Side-chain recognition between a minibinder and a tail assembly chaperone

The target, a tail assembly chaperone or one domain of it: MSSKSIEDRKAALFARTSTPVLLQSAATLEALSSPTADQRMVRAWTFDEIERRVGKITLDEEPEFERVYDETDSYLAALVALRPQLAK

The starting binder, 90 residues long: MEDIEEIIRRVFELLDIYFSMPDEYDEELREIFEEFREAFERGESREVIDRLLEIIFERVRYYRKHNKEPYFILREMLRLLRRIRRRLRR

Folding the sequences together gives this model.
Amino acid sequence: MSSKSIEDRKAALFARTSTPVLLQSAATLEALSSPTADQRMVRAWTFDEIERRVGKITLDEEPEFERVYDETDSYLAALVALRPQLAK
Amino acid sequence: MEDIEEIIRRVFELLDIYFSMPDEYDEELREIFEEFREAFERGESREVIDRLLEIIFERVRYYRKHNKEPYFILREMLRLLRRIRRRLRR
Repeated sequence: MSSKSIEDRKAALFARTSTPVLLQSAATLEALSSPTADQRMVRAWTFDEIERRVGKITLDEEPEFERVYDETDSYLAALVALRPQLAK
Repeated sequence: MEDIEEIIRRVFELLDIYFSMPDEYDEELREIFEEFREAFERGESREVIDRLLEIIFERVRYYRKHNKEPYFILREMLRLLRRIRRRLRR
């Protein structure tokens, strides 16, 4: 029985899932008022995959990410602000 | 009387809060902060600050994505560490 890394499990979860569908999933998961531990984990994994596709926020970009995050209370909104390709 | 020492003291206060939180065991972070503390006492903290910033920034992204309480503590540490780095470059 071969073992899989966490990264292999994440990749399998998101195989054949388009970026627009991932964005919809992230928005739904972020909107949950009382997420379970599994839902928080899947939310984090969904954002990990989106960032893998469009590029992680860098340290130089972090102040702007924080500003948008504080204004919107939304990881997704802040990510889209710094990665405009996600907005279409 | 350098502001940098006050900033460092505030970072270690936040670190104590972080390590007191339930389920937050983070050996990598403990080790790099201990290295930083020792380097600062020798006047050599410039050699460690970038590594510390990288690790703290990774933790900030992690906890923010997981919507977990340590995010706010780590974010404040990150802000203070960026101020320390600016002063160390003078």

The site includes a helical stretch of the target bearing A44, F47, D48 and E51, a loop from K56 to T58, and a largely helical region from L59 to Y75. Acidic side chains lie among aliphatic and aromatic ones, and the binder faces them with helices 3 and 4. All structures and outcomes here come from a structural model, and are plausible predictions that no measurement has verified.

Each mutant is built on, and compared with, the incumbent, the best design up to that point. Residues belong to the binder unless identified as the target's.

1. With R61→K in helix 3 and R82→S in helix 4, predicted binding is much weaker. Serine is too short to rest against target P63 as R82 does. Position 61, already in marginal contact, stops brushing target K56, and F57 loses its packing against target I57. Either substitution could be responsible, and the starting design remains the incumbent.

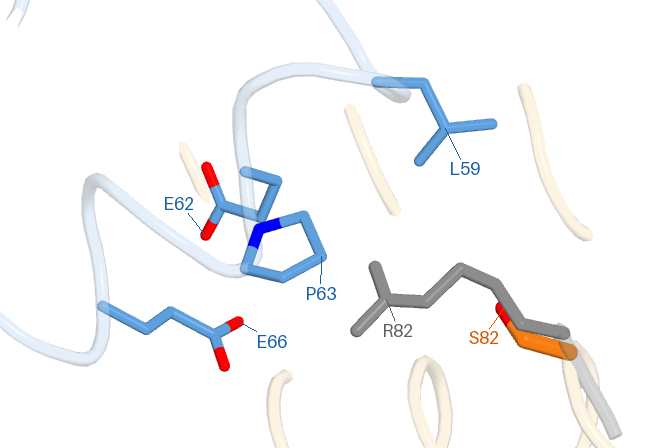
R82→S near target L59, E62, P63 and E66, with the old side chain gray, the new one orange and target residues blue. Each close-up shows one of several predicted models, with close polar atoms joined by dashes; some don't hold up in repeat predictions, and the text doesn't count them.

2. The mutant carrying V11→A in helix 1 with L53→M and F57→H in helix 3 ranks better and becomes the incumbent. Methionine preserves the contact with target L59, while position 11 has no steady target contact. In a shifted pose, H57 gives up target I57 but still lies against target T58, L59 and E62, and adds a hydrogen bond to that glutamate. A ring that both packs and donates a hydrogen bond plausibly suits this partly polar spot, although the substitution is not isolated.

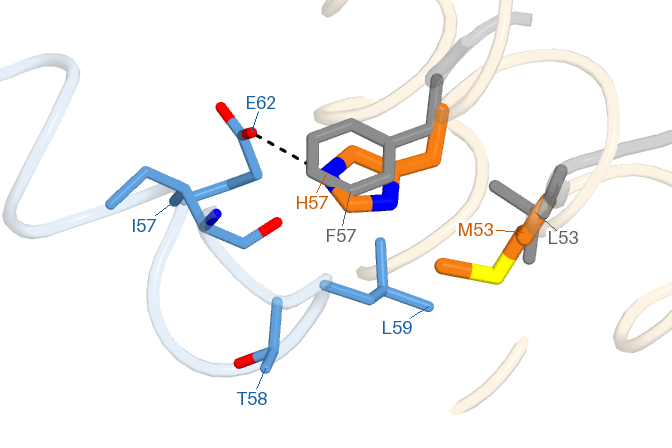
F57→H and L53→M beside target I57, T58, L59 and E62.

3. Combining K65→L in helix 3 with R82→M is predicted to impair binding. The pose moves. Leucine retains lysine's packing against target A44, F47 and Y75, and makes a backbone hydrogen bond to target R43, but cannot form the salt bridges to target D48 and E51. M82 only grazes target L59 and P63. Nonpolar bulk seems an incomplete replacement for these basic side chains, and neither substitution is kept.

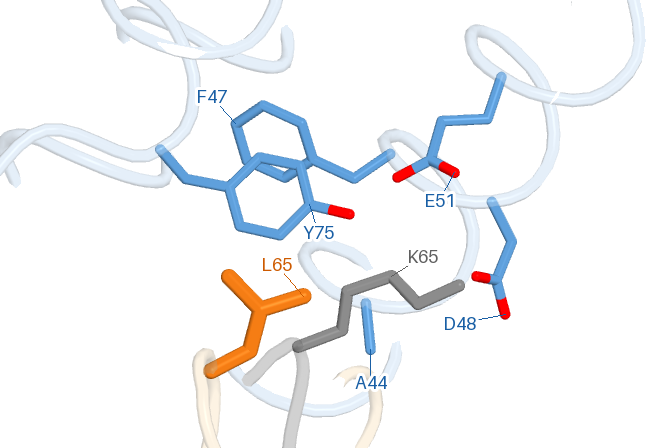
K65→L among target A44, F47, D48, E51 and Y75.

4. When R61→S accompanies Y71→F and R82→H in helix 4, predicted affinity decreases sharply, so the incumbent stays. In the altered pose, F71 still meets target Y69, and H82 packs against target L59 as well as P63. S61 has no steady partner, whereas R61 sits near the like charge of target K56. These contacts do not explain so large a loss.

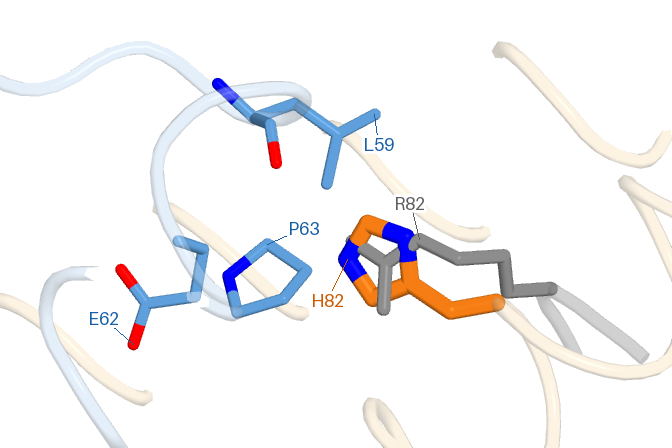
R82→H beside target L59, E62 and P63.

5. R61→Y together with K65→A is predicted to destabilize the complex and is discarded. The binder shifts, and neither new residue holds a target contact. Alanine gives up both functions of K65: the hydrocarbon stem that lies against target F47 and Y75, and the charged tip that pairs with target D48 and E51. That is the likeliest cause.

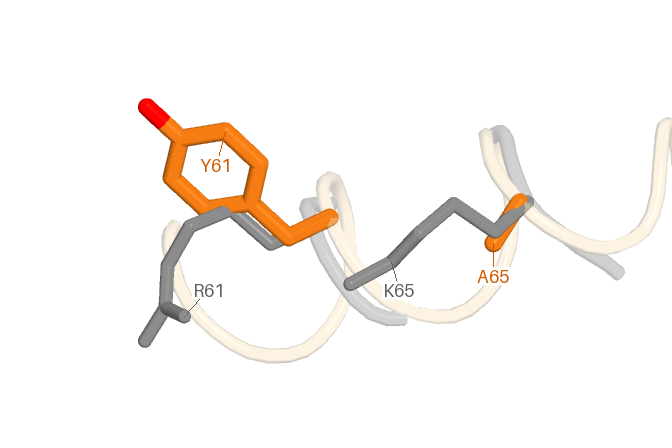
K65→A and R61→Y, with the old binder laid onto the new pose and no target residue close enough to draw.

6. For R61→F with R64→Y, both in helix 3, predicted binding is about unchanged. The salt bridge from R64 to target E62 disappears, but in a new pose F61 nestles against target I57, E62, F65 and Y75. Y64 packs against target F65, Y69 and Y75, with a backbone hydrogen bond to target R43. Elsewhere, E54 reaches target L59 and L78 reaches target E62. Broader packing appears to offset the lost charge pair, but the incumbent is not displaced.

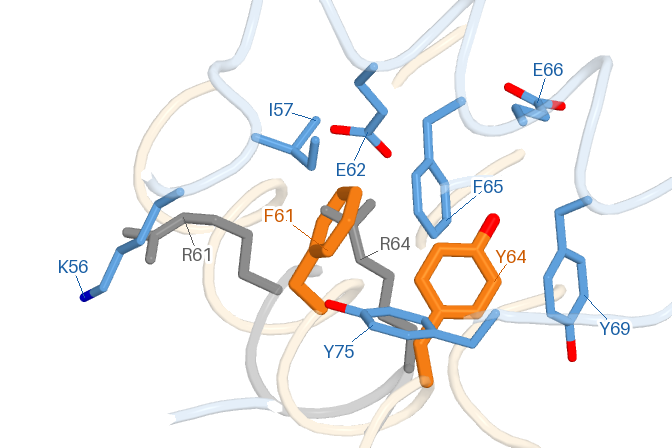
R64→Y and R61→F with target K56, I57, E62, F65, E66, Y69 and Y75.

7. The pair M53→G and F72→M, in helices 3 and 4, ranks worse and is set aside. Glycine has no side chain to cover target L59, and it tends to loosen a helix. Methionine fails to reproduce the ring contact between F72 and target Y69. R64 now touches that tyrosine, apparently without making up the difference.

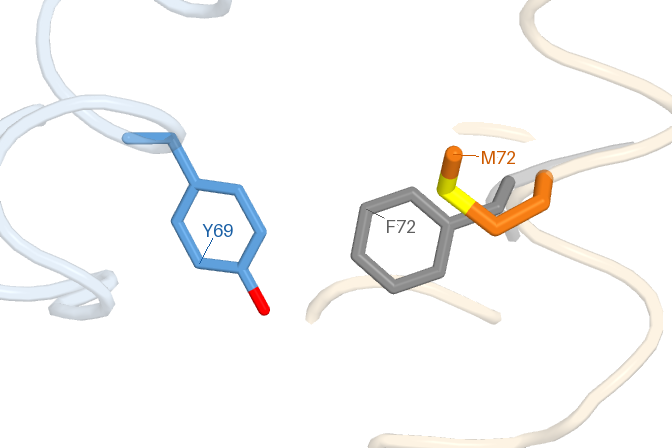
F72→M near target Y69.

8. With E24→G in a loop and H66→R in helix 3, predicted affinity increases, and this mutant becomes the incumbent. Arginine keeps histidine's contact with target A44 and adds a salt bridge to target D48, which its greater reach and dependable positive charge suit. This probably explains the gain. Position 24 makes no steady target contact, though removing its negative charge could also help against an acidic partner.

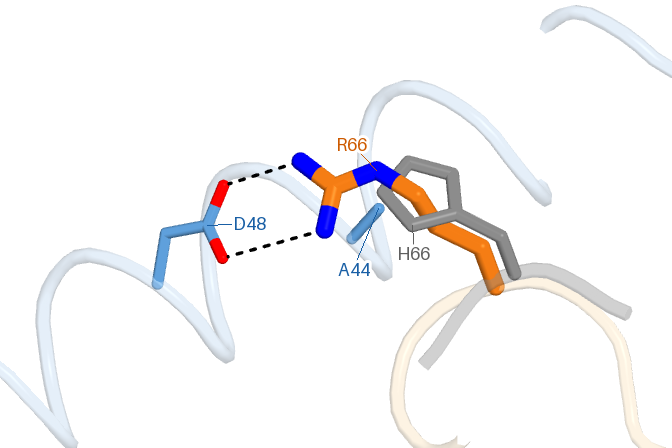
H66→R beside target A44 and D48.

9. The helix 3 substitutions V60→I, R61→Y and R64→K are predicted to impair binding severely, and none is retained. The pose changes, and all three positions lose touch with the target. Despite its charge, K64 keeps neither the salt bridge to target E62 nor the packing against target F65 and Y75; arginine's flat, longer-reaching end may matter here. The salt bridges from R66 to target D48 and K68 to target D73 also go, as does the contact of F72 with target Y69.

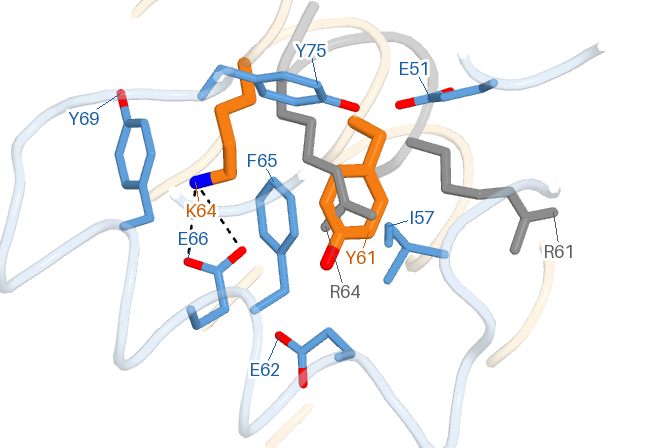
R64→K and R61→Y with target E51, I57, E62, F65, E66, Y69 and Y75.

10. After R61→A and R82→E, predicted binding is far weaker, leaving the incumbent in place. In the incumbent, R61 packs against target K56 despite their like charges, while R82 touches target P63 and hydrogen-bonds to the backbone of target L59. Neither replacement keeps these contacts, although R64 gains one with target I57. Exchanging positive charge for negative near an acidic surface may compound the loss.

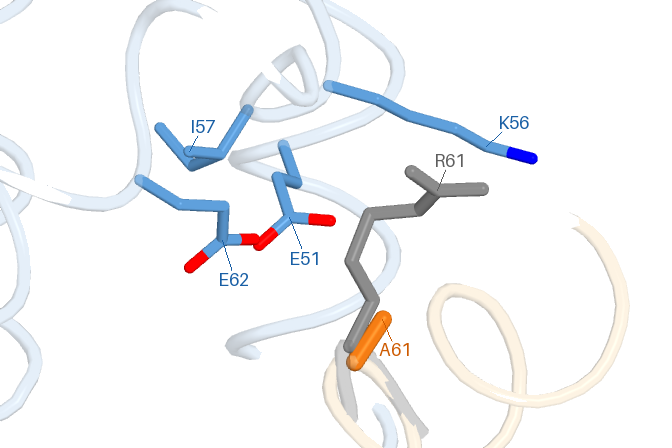
R61→A near target E51, K56, I57 and E62.

11. The mutant with R64→A and, in helix 4, R75→L ranks far worse and is dropped. A64 still touches target Y75 and makes a backbone hydrogen bond to target Y69, but loses target E62 and F65. L75 packs against target E66 without arginine's salt bridge to target D70, and F72 parts from target Y69. R61 leaves target K56 for target I57 and pairs with target E51 and E62. Its new salt bridges seem unable to replace those lost.

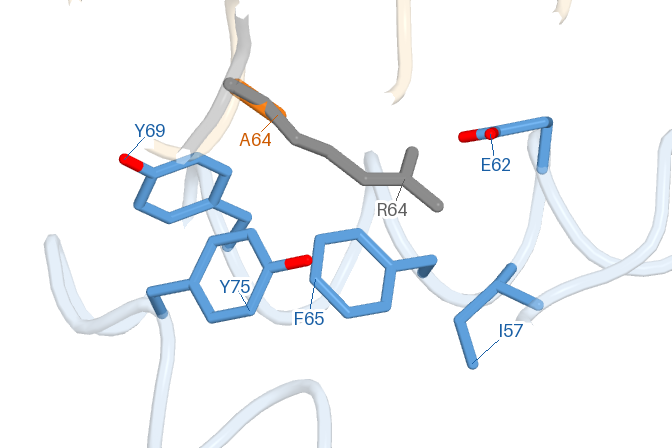
R64→A among target I57, E62, F65, Y69 and Y75.

12. R64→E with R82→K is predicted to destabilize the complex greatly, and the incumbent stands. The model finds no reliable placement for this mutant, so its contacts cannot be read. Repulsion is a reasonable inference, since glutamate replaces the arginine that pairs with target E62, but a contribution from K82 cannot be excluded.

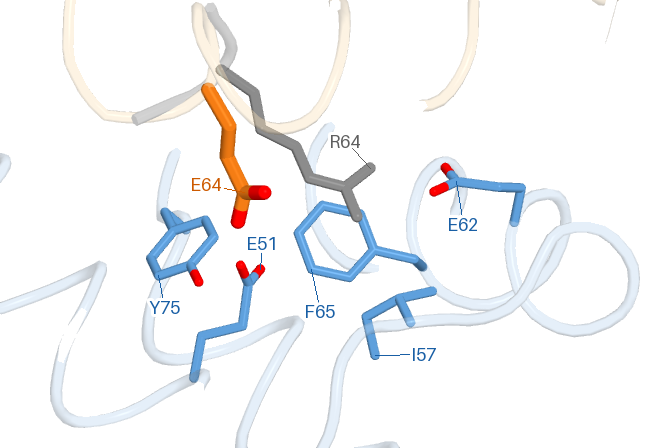
R64→E laid onto the incumbent's pose, with target E51, I57, E62, F65 and Y75.

13. Predicted affinity decreases with K68→Y, Y71→V and F72→I in helix 4, and the mutant goes no further. Tyrosine forfeits the salt bridge from K68 to target D73. Valine and isoleucine, both branched near the backbone, lose the contacts that the aromatic rings make with target Y69, probably for lack of reach. R75 gains a salt bridge to target E66, which appears insufficient compensation.

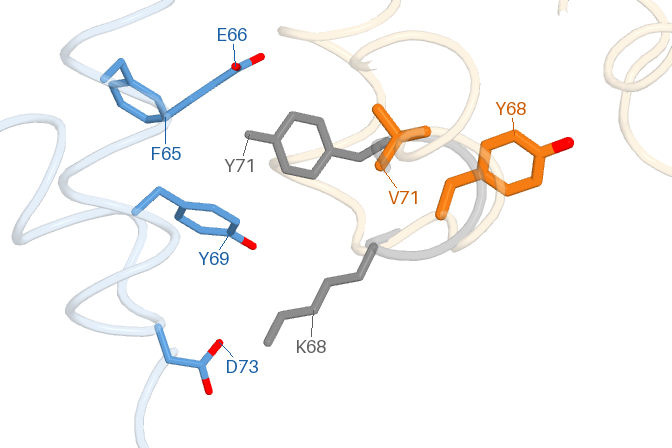
Y71→V and K68→Y with target F65, E66, Y69 and D73.

14. With K65→S and R66→E, predicted binding is much weaker, and both are rejected. The salt bridges to target D48 and E51 vanish. S65 merely brushes target A44 and F47, E66 grazes target R43 and A44, and R61 stops packing against target K56. An acid now replaces a partner of target D48, which likely adds repulsion to the loss of attraction.

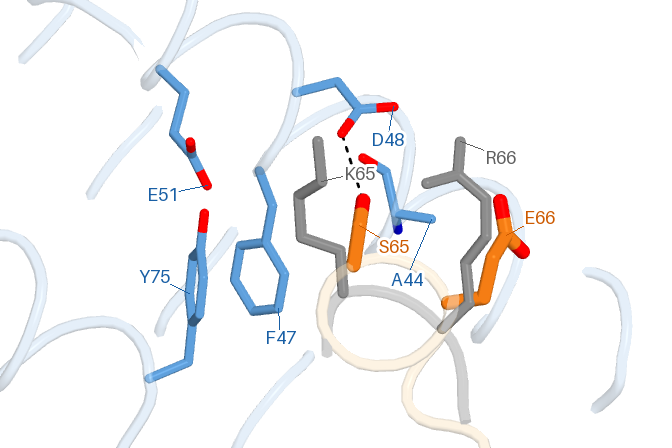
K65→S and R66→E near target A44, F47, D48, E51 and Y75.

15. M53→G combined with K65→Q ranks far worse, so the incumbent is unchanged. Glycine again loses the contact with target L59. Glutamine packs against target A44 and F47, with a backbone hydrogen bond to target R43, but loses target Y75 and the salt bridges to target D48 and E51. As with leucine in mutant 3, partial packing seems no substitute for charge, though G53 may share the blame.

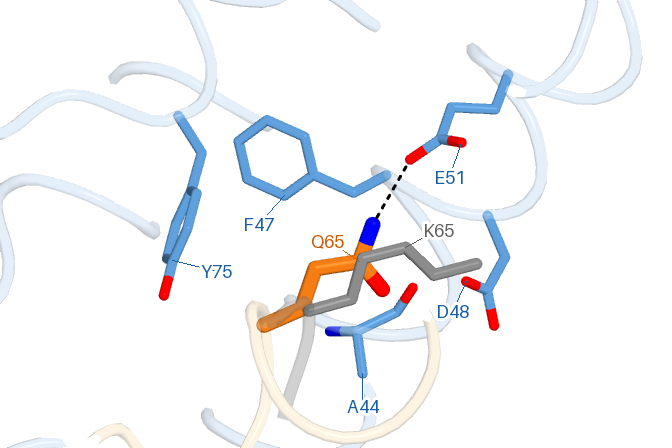
K65→Q among target A44, F47, D48, E51 and Y75.

16. R59→H and Y63→K in helix 3 are predicted to improve binding, giving a new incumbent. Neither position has a steady target contact before or after. The only gain at the interface is that K65 packs against target D48, already its salt-bridge partner. The effect may be indirect, and the contacts leave it largely unexplained.

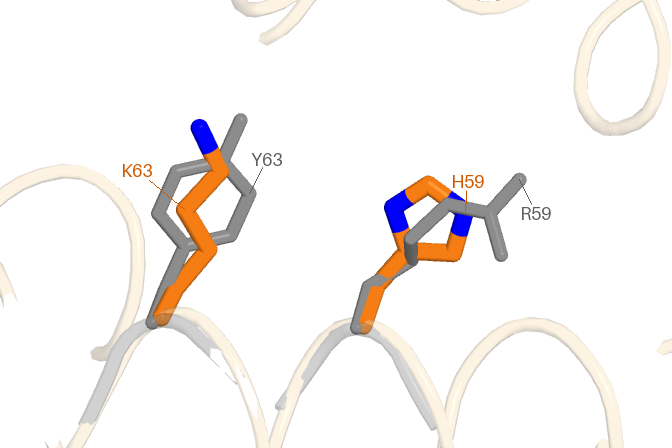
R59→H and Y63→K, with no target residue near enough to draw.

17. Y71→N with R75→N is predicted to destabilize the complex markedly and is not carried forward. The short, neutral asparagines lose the packing against target Y69 and E66 and the salt bridge to target D70. As the binder moves, H57 leaves target T58, R61 trades target K56 for target E62 and Y75, and R64 gains a backbone hydrogen bond to target R43. These helix 4 contacts probably help fix the orientation of the whole binder.

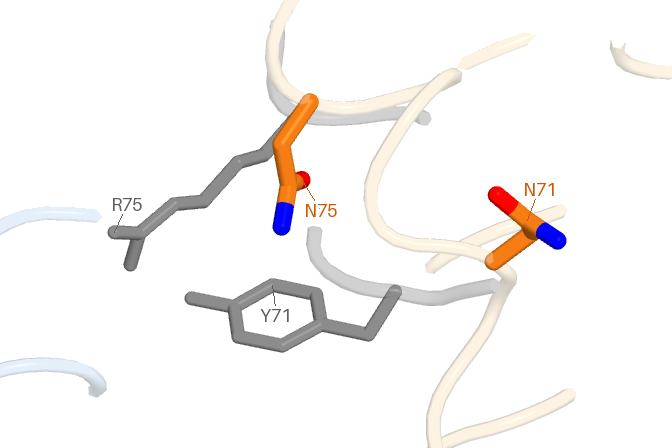
R75→N and Y71→N, with the old binder laid onto the new pose and no target residue within drawing distance.

18. With M53→E and R66→I in helix 3 and L78→I in helix 4, predicted affinity decreases steeply, and the incumbent holds. E53 still touches target L59 but brings a charge to that nonpolar side chain, while I78 no longer reaches it. I66 exchanges the contact with target A44 and the salt bridge to target D48 for a backbone hydrogen bond to target R43. K65 shifts its packing from target E51 to A44. Poorer cover of target L59 and the lost charge pair may both contribute.

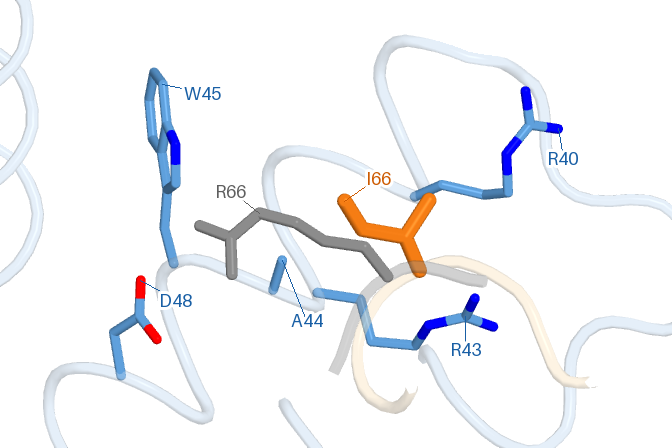
R66→I with target R40, R43, A44, W45 and D48.

The best design overall is mutant 16, which carries V11→A, E24→G, L53→M, F57→H, R59→H, Y63→K and H66→R. It ranks far better than the starting binder, and its interface is predicted with confidence.

Its sequence is: MEDIEEIIRRAFELLDIYFSMPDGYDEELREIFEEFREAFERGESREVIDRLMEIIHEHVRYKRKRNKEPYFILREMLRLLRRIRRRLRR

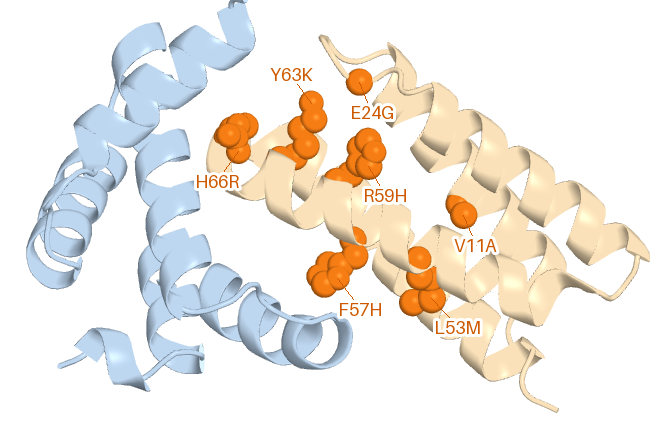
The whole final complex, with the target pale blue, the binder pale orange and side chains that differ from the start as orange spheres.

Because every mutant combines substitutions, preferences at single positions remain inferences. The predictions favor long, positively charged side chains opposite the target's acids. In helix 3, R64 pairs with target E62, K65 with target D48 and E51, and R66 with target D48, while all three also supply packing. In helix 4, K68, R75 and R79 pair with target D73, D70 and E66, respectively, although position 79 is never varied.

Around these charges, the predictions favor M53 and L78 against target L59, a hydrogen-bonding histidine at 57 beside target E62, and aromatic rings at 71 and 72 against target Y69. Arginine is worth retaining at 61, where it finally hydrogen-bonds to the backbone of target I57; only the aromatic pair F61 and Y64 replaces it without a predicted loss. Every mutant altering R82 also ranks lower, though that residue has no steady contact in the final complex. The changes to avoid, on these predictions, are acids at 53, 64, 66 or 82, neutral residues at 65 or 75, and shortened or branched replacements that leave target L59 or Y69 without their packing partners.